The target is the serine/threonine-protein kinase RsbW from Micrococcaceae.

Target sequence: MTDPVVTRSRRGPATSQTVEALQDDLEALWDDACHVAERERMAFTLAVVEAASNVVDHAVPSSPAGVHLSVELTISPDRLTAEIYEINAEPARIDLEESRRMDTLADSGRGLALMRTLLDTVVYERRDGTNVWVLSRTRAPHR

Starting nanobody, numbered sequentially along the chain: DVQLQASGGGSVQAGGSLRLSCVASQNIVSKFAMGWYRQVPGSQRERVALIYDDKTFYAGSVEGRFTISRDNAKNSIYLQMNNLKPEDSAVYYCRAHYYRIYWGQGTQVTVSS

Predicted starting complex, target first:
Amino acid sequence: MTDPVVTRSRRGPATSQTVEALQDDLEALWDDACHVAERERMAFTLAVVEAASNVVDHAVPSSPAGVHLSVELTISPDRLTAEIYEINAEPARIDLEESRRMDTLADSGRGLALMRTLLDTVVYERRDGTNVWVLSRTRAPHR
Amino acid sequence: DVQLQASGGGSVQAGGSLRLSCVASQNIVSKFAMGWYRQVPGSQRERVALIYDDKTFYAGSVEGRFTISRDNAKNSIYLQMNNLKPEDSAVYYCRAHYYRIYWGQGTQVTVSS
């Protein structure tokens, strides 16, 4: 019998309160996905919170409505996935998609090196007019 | 609830060294992302150093001068600060991160010219 896919979503203005609520969502997620090893839960949680905090700290509003953060979390038998949407935000102009730390020296506190250590996929792209962080980690096999 | 106790701050002349310590109330140092942050009045806290899963990460401004380490048996992390500069003056905070962020009390570091 395969483990079920567990999902969580959170949307709100890009504020510290929304990130706090996301931390609550992650705690609840692990209650529902208790089969995920503690190390995997920790790595994923840390990476998701770092990425969400980057939206709060750095996304530039493209409209008077302000930046909104939308997070989709998916736990499957083989993978942990997060998609983090920057809604009402300007397209990224820092070319972070090169995966180099070119401008990360100027923003070394943003944790991009940490996220790449914790995750198999760290992609930042524009999708249907919205900026999206695509984050995933393969679940650790036995060894 | 996790409690963190930071210590080791003080005053030193530029070029000097200090070692900060942070003791956790629970056996968490081996599991959590542990780190040091600093803050000057009127600014946001900035990450100085972080250790997770035996990997270390440093702010560019301190790389090569500061070393974060941990001692799981003492449930502690440390920040060795060498070749201190006046711009390193700040209140330093220990942080533990898992599902939640836990902060220690700050310890003042003052580096005089």

All structures and binding outcomes here were predicted by computer, and none was measured in an experiment.

## Candidate 1: K55H, F57W, R100G

Computed binding went down sharply with K55H, F57W and R100G. In the parent, the best design so far, CDR2 residue K55 lay against target T117, and F57 against A113, L114 and T117. CDR3 residue R100 formed salt bridges with target D24 and E27, which glycine cannot do. The candidate could not be placed reliably, so its contacts were unknown.

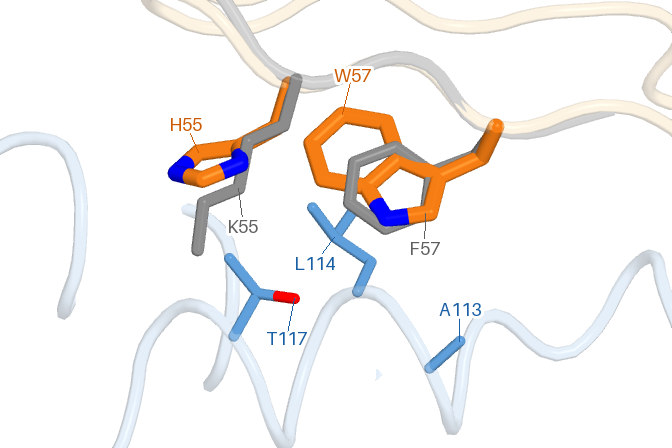
F57W and K55H laid onto the parent's pose near target A113, L114 and T117, with old side chains gray, new ones orange and target residues blue. Throughout, dashed lines are the polar contacts of just the one model drawn; a bond that most other predictions lack is treated as absent in the text.

## Candidate 2: L50P, F57A, H97W

L50P, F57A and H97W were predicted to impair binding, and the resulting pose was uncertain. The parent's L50 and F57 both rested on target L114, while H97 in CDR3 met target L46 and V49. Alanine removes a ring, proline constrains the backbone and tryptophan needs extra room, so any of the swaps might have disturbed the fit.

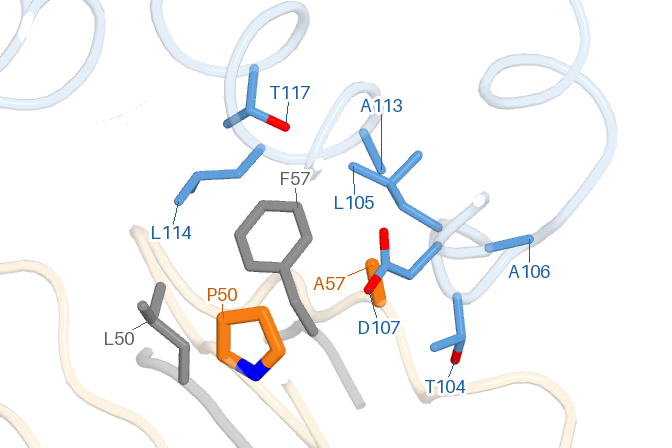
F57A and L50P near target L105, A113, L114 and T117.

## Candidate 3: A33E, Y99F

Predicted affinity held about level after A33E and Y99F. In CDR1, E33 touched target L46 as alanine had, putting a charge beside a hydrophobic residue. In CDR3, F99 kept the tyrosine's contacts with target W30 and R41 and added E38, M42 and T45. The swaps may have offset each other, and neither was kept.

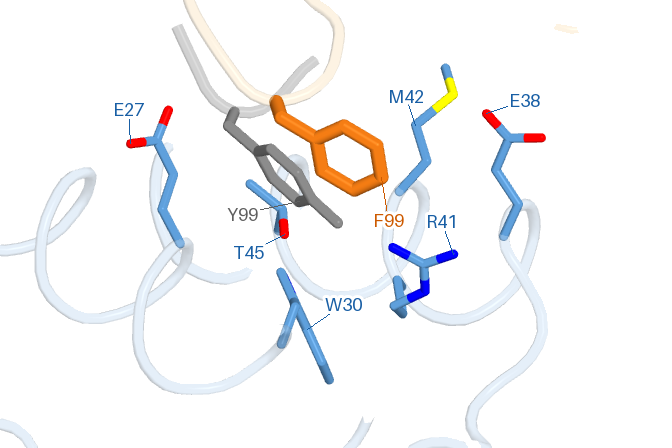
Y99F among target W30, E38, R41, M42 and T45.

## Candidate 4: D53E, Y99F

With D53E and Y99F, the modelled interaction got stronger. The longer acid at CDR2 position 53 preserved the salt bridge to target R39. F99 again extended beyond target W30 and R41, reaching M42 and T45. A ring without a hydroxyl may suit this partly nonpolar site, although neither swap was tested alone. This candidate became the parent.

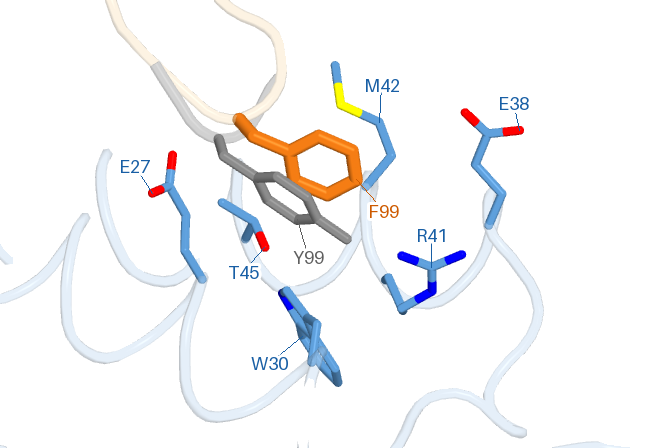
Y99F beside target W30, R41, M42 and T45.

## Candidate 5: F32L

F32L left computed binding essentially unchanged. The CDR1 phenylalanine had only grazed target M42, and leucine made no lasting contact, suggesting that this ring contributed little. The parent kept F32.

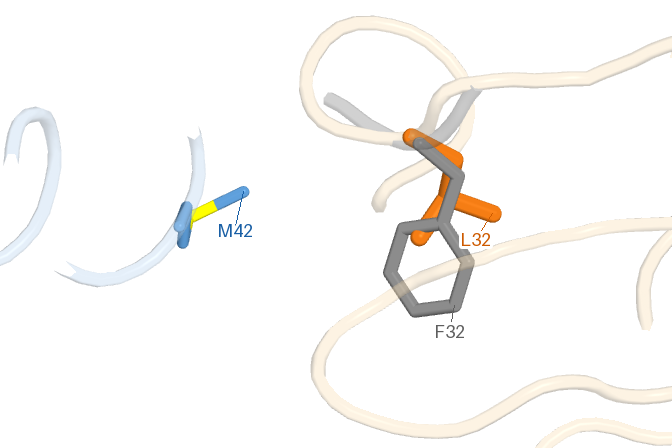
F32L near target M42.

## Candidate 6: T56E, F57L, Y98F

The candidate carrying T56E, F57L and Y98F was expected to be a weaker binder. In CDR2, E56 lost a marginal contact with target L105, and L57 held on to A113 and L114 but no longer reached L105. In CDR3, F98 still lay against target M42 and E38, but without a hydroxyl it could not hydrogen-bond to E38. Either the shorter reach or the missing bond could have mattered.

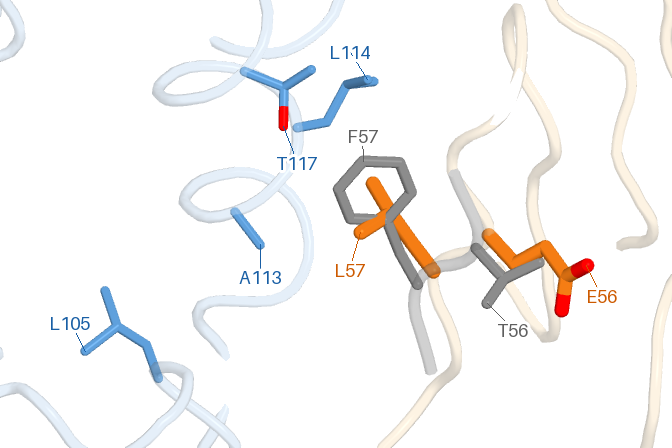
F57L and T56E near target L105, A113 and L114.

## Candidate 7: F32L, T56I

F32L with T56I made no appreciable difference to predicted affinity. L32 brushed target M42 as phenylalanine had, and I56 lost the faint contact with target L105. Both positions appeared peripheral. New contacts from binder F99 to target E38 and binder I101 to target V49 brought no evident benefit, and the parent stood.

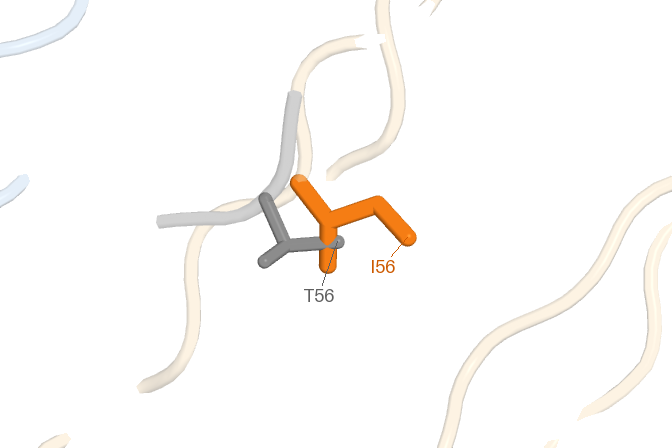
T56I, with no target residue close enough to be drawn.

## Candidate 8: A33L, H97F, I101T

Predicted affinity rose with A33L, H97F and I101T. L33 reached target L114 as well as L46. F97 added target M42 and T45 to the histidine's L46 and V49, plausibly because a nonpolar ring better suits this largely hydrophobic helical surface. T101 gave up packing against target Q23 but kept its backbone hydrogen bond there.

Elsewhere, framework residue R47 gained hydrogen bonds to target N54 and the G109 backbone. Binder L50 moved from target L114 to L105, and binder F99 lost target W30. All three swaps passed into the new parent, their separate effects unresolved.

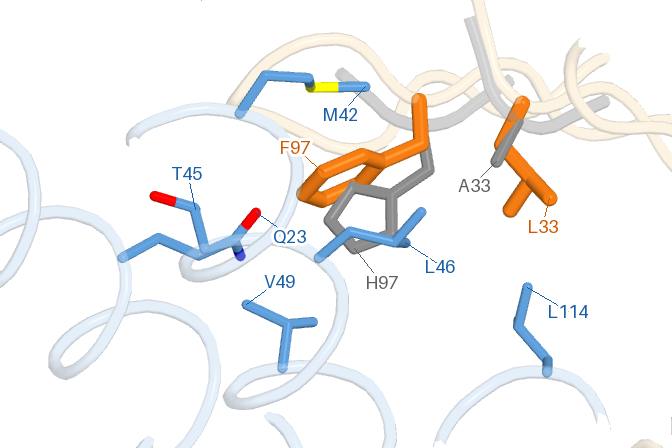
H97F and A33L against target M42, T45, L46, V49 and L114.

## Candidate 9: L50H, Y52K

The modelled interaction got much weaker with L50H and Y52K. In the parent's CDR2, L50 contacted target L105, and Y52 sat on target L46 and L118. Polar or charged side chains would probably be poor partners for these leucines, but no trustworthy pose emerged to confirm that reading.

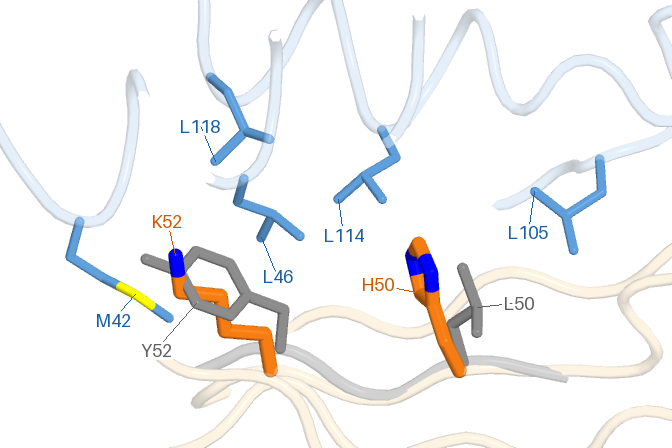
Y52K and L50H laid onto the parent's pose near target L46, L105, L114 and L118.

## Candidate 10: F57Y, R95V

F57Y and R95V sent computed binding steeply down. The parent's F57 lay between target loop residues D103 and L105 and helix residues A113 and L114, where an added hydroxyl might fit badly. Valine at CDR3 position 95 could not replace the arginine's salt bridge with target E50. The pose was too uncertain to tell these explanations apart.

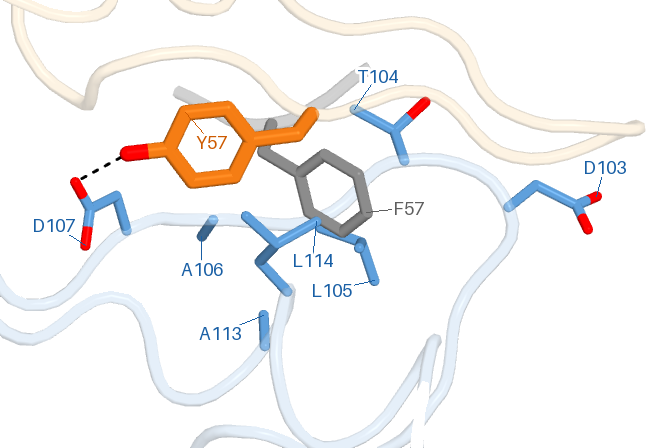
F57Y near target D103, L105, A113 and L114.

## Candidate 11: M34L

M34L alone was predicted to improve binding. Neither side chain at this CDR1 position made steady contact with the target, though binder F99 regained target W30. Position 34 usually points into the nanobody core, so leucine may have acted indirectly by adjusting the loops; the contacts did not establish a cause. The candidate became the parent.

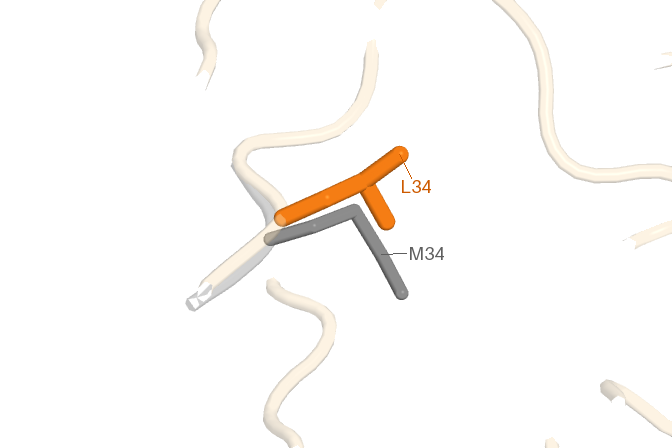
M34L, with no target residue close enough to be drawn.

## Candidate 12: K31V, L33W

Predicted affinity fell a long way after K31V and L33W. Valine abolished the salt bridge between CDR1 residue K31 and target E38. W33 touched the same target leucines as before, L46 and L114, but binder F97 lost target V49 and binder F99 lost target T45. The bulky tryptophan may have displaced CDR3, compounding the lost charge pair.

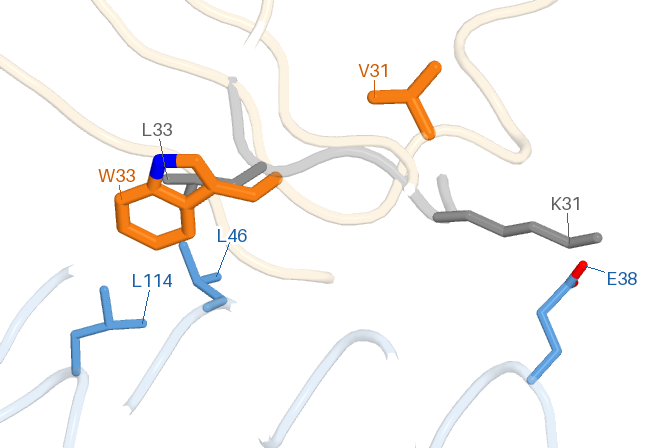
L33W and K31V near target E38, L46 and L114.

## Candidate 13: E53Y, F57L, R100F

E53Y, F57L and R100F gave what was expected to be a far weaker binder. Y53 merely leaned on target R39, and F100 on target Q23 and E27, so the salt bridges to R39, D24 and E27 vanished. L57 lost target D103 and L114, and the binder's backbone hydrogen bond from T101 to target Q23 also disappeared. Packing probably could not compensate for the missing charge pairs.

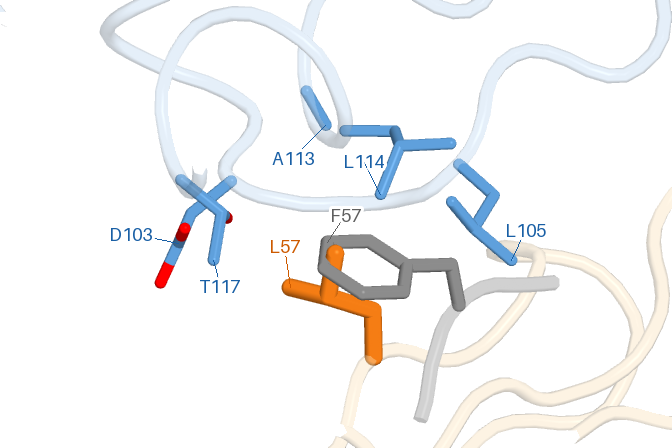
F57L near target D103, L105, A113 and L114.

## Candidate 14: F57W, A59I

F57W together with A59I weakened the modelled interaction. W57 traded target D103 and A113 for T117 while retaining L105 and L114, and its CDR2 neighbor I59 pressed more firmly on L105 than alanine had. Across the interface, binder F97 lost target V49 and T101 lost its bond to target Q23. Extra bulk in CDR2 may have shifted the whole nanobody.

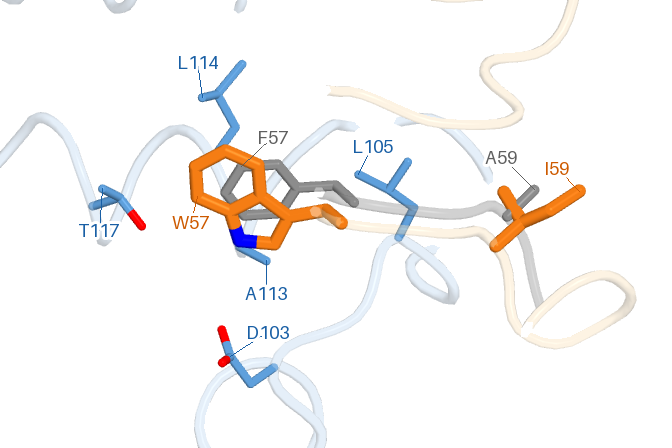
F57W and A59I near target L105, A113, L114 and T117.

## Candidate 15: Y52H

Computed binding went down with Y52H. Tyrosine had spanned target L46 and L118, whereas histidine touched only L114. Binder K31 also lost its salt bridge to target E38, and binder F99 lost target W30. This single swap suggested that the site favors a larger, more hydrophobic ring, consistent with the earlier candidate carrying lysine here.

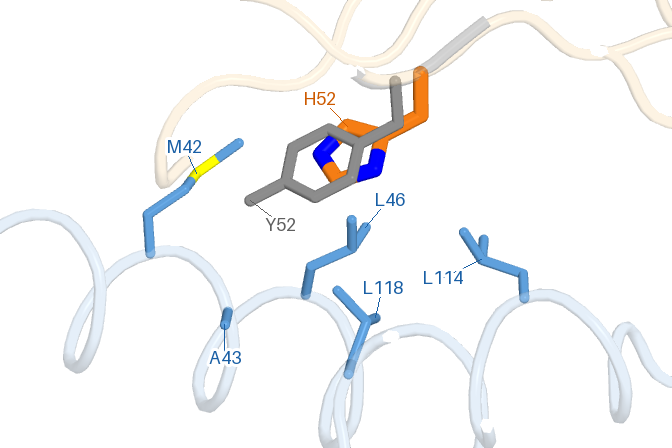
Y52H near target L46, L114 and L118.

## Candidate 16: Y98L

Y98L was predicted to impair binding. Tyrosine had hydrogen-bonded to target E38 while lying against M42. Leucine lost the bond and scarcely reached M42, and neighboring binder F97 lost M42 too. Since the candidate with phenylalanine here also lacked that bond, the hydroxyl probably mattered, perhaps along with the ring.

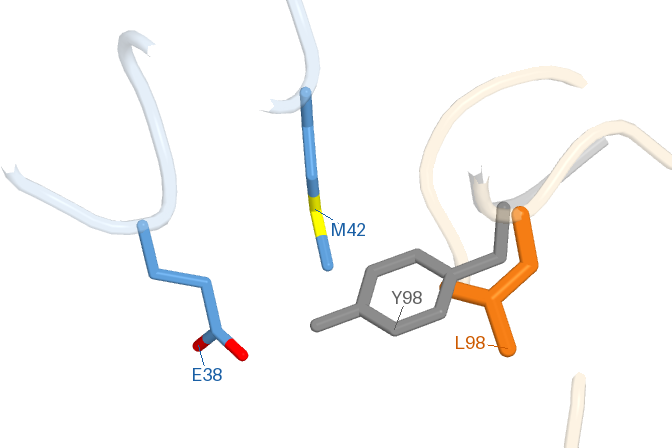
Y98L near target E38 and M42.

## Candidate 17: L50I, T56N, F99L

With L50I, T56N and F99L, predicted affinity dropped substantially. I50 only skimmed target L105 and L114, where leucine had rested properly on L105. N56 stayed marginal beside target D103. L99 kept target R41 and M42 but lost W30, E38 and T45, suggesting that it underfilled the site, though the swap at 50 could have shared the cost.

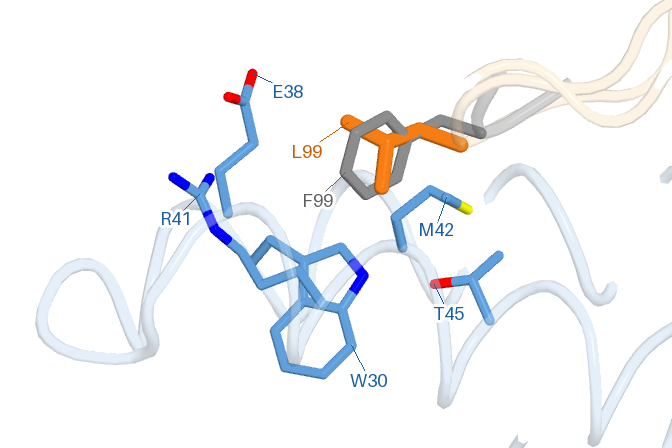
F99L among target W30, E38, R41, M42 and T45.

## Candidate 18: L33A

Restoring alanine through L33A left the modelled interaction about the same. A33 kept target L46 but lost L114, which binder L50 picked up, perhaps in compensation. Leucine thus appeared dispensable here, pointing to H97F or I101T as the likelier source of candidate 8's predicted gain. The parent retained L33.

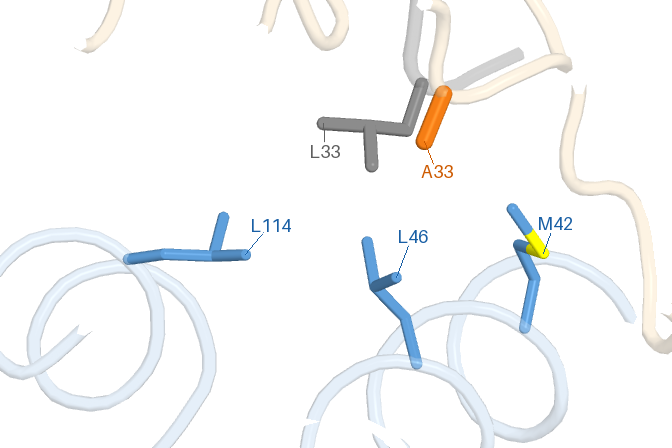
L33A near target M42, L46 and L114.

## The design and its interface

Candidate 11 was the best overall, carrying A33L, M34L, D53E, H97F, Y99F and I101T. It had a confidently modelled interface and was expected to be a much stronger binder than the starting nanobody.

Final sequence: DVQLQASGGGSVQAGGSLRLSCVASQNIVSKFLLGWYRQVPGSQRERVALIYEDKTFYAGSVEGRFTISRDNAKNSIYLQMNNLKPEDSAVYYCRAFYFRTYWGQGTQVTVSS

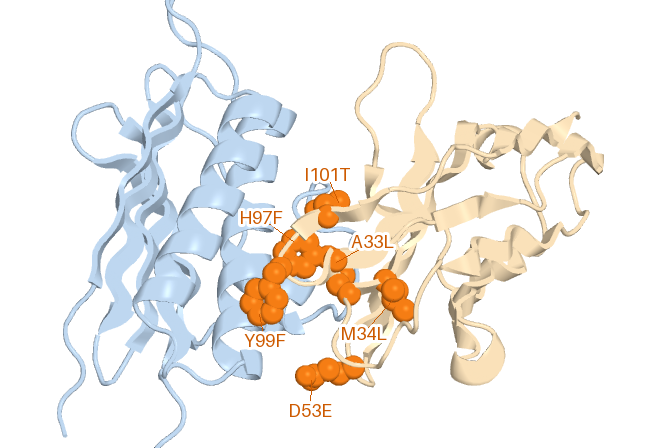
The final complex, with the target pale blue, the binder pale orange and side chains that differ from the start as orange spheres.

The predictions favored an aromatic center on the target's helices: binder F97 over M42, T45, L46 and V49, F99 beside W30 and R41, and Y52 across L46 and L118. Binder Y98 supplied both a ring for target M42 and a hydroxyl for E38. At the target loop around L105, binder L50 and F57 fared best, though their alternatives always came with other swaps. Away from the target, leucine was preferred to methionine at binder position 34.

Around that center, the favored design matched charges, pairing binder K31 with target E38, E53 with R39, R47 and R95 with E50, and R100 with D24 and E27. Binder positions 32 and 56 looked tolerant, and 33 accepted alanine or leucine.

The predictions argued most directly against histidine at binder position 52 and leucine at 98. Combined swaps also cautioned against neutralizing the salt bridges, shrinking the rings at 57 and 99, placing polar side chains against the target's leucines, or crowding tryptophan into 33, 57 or 97.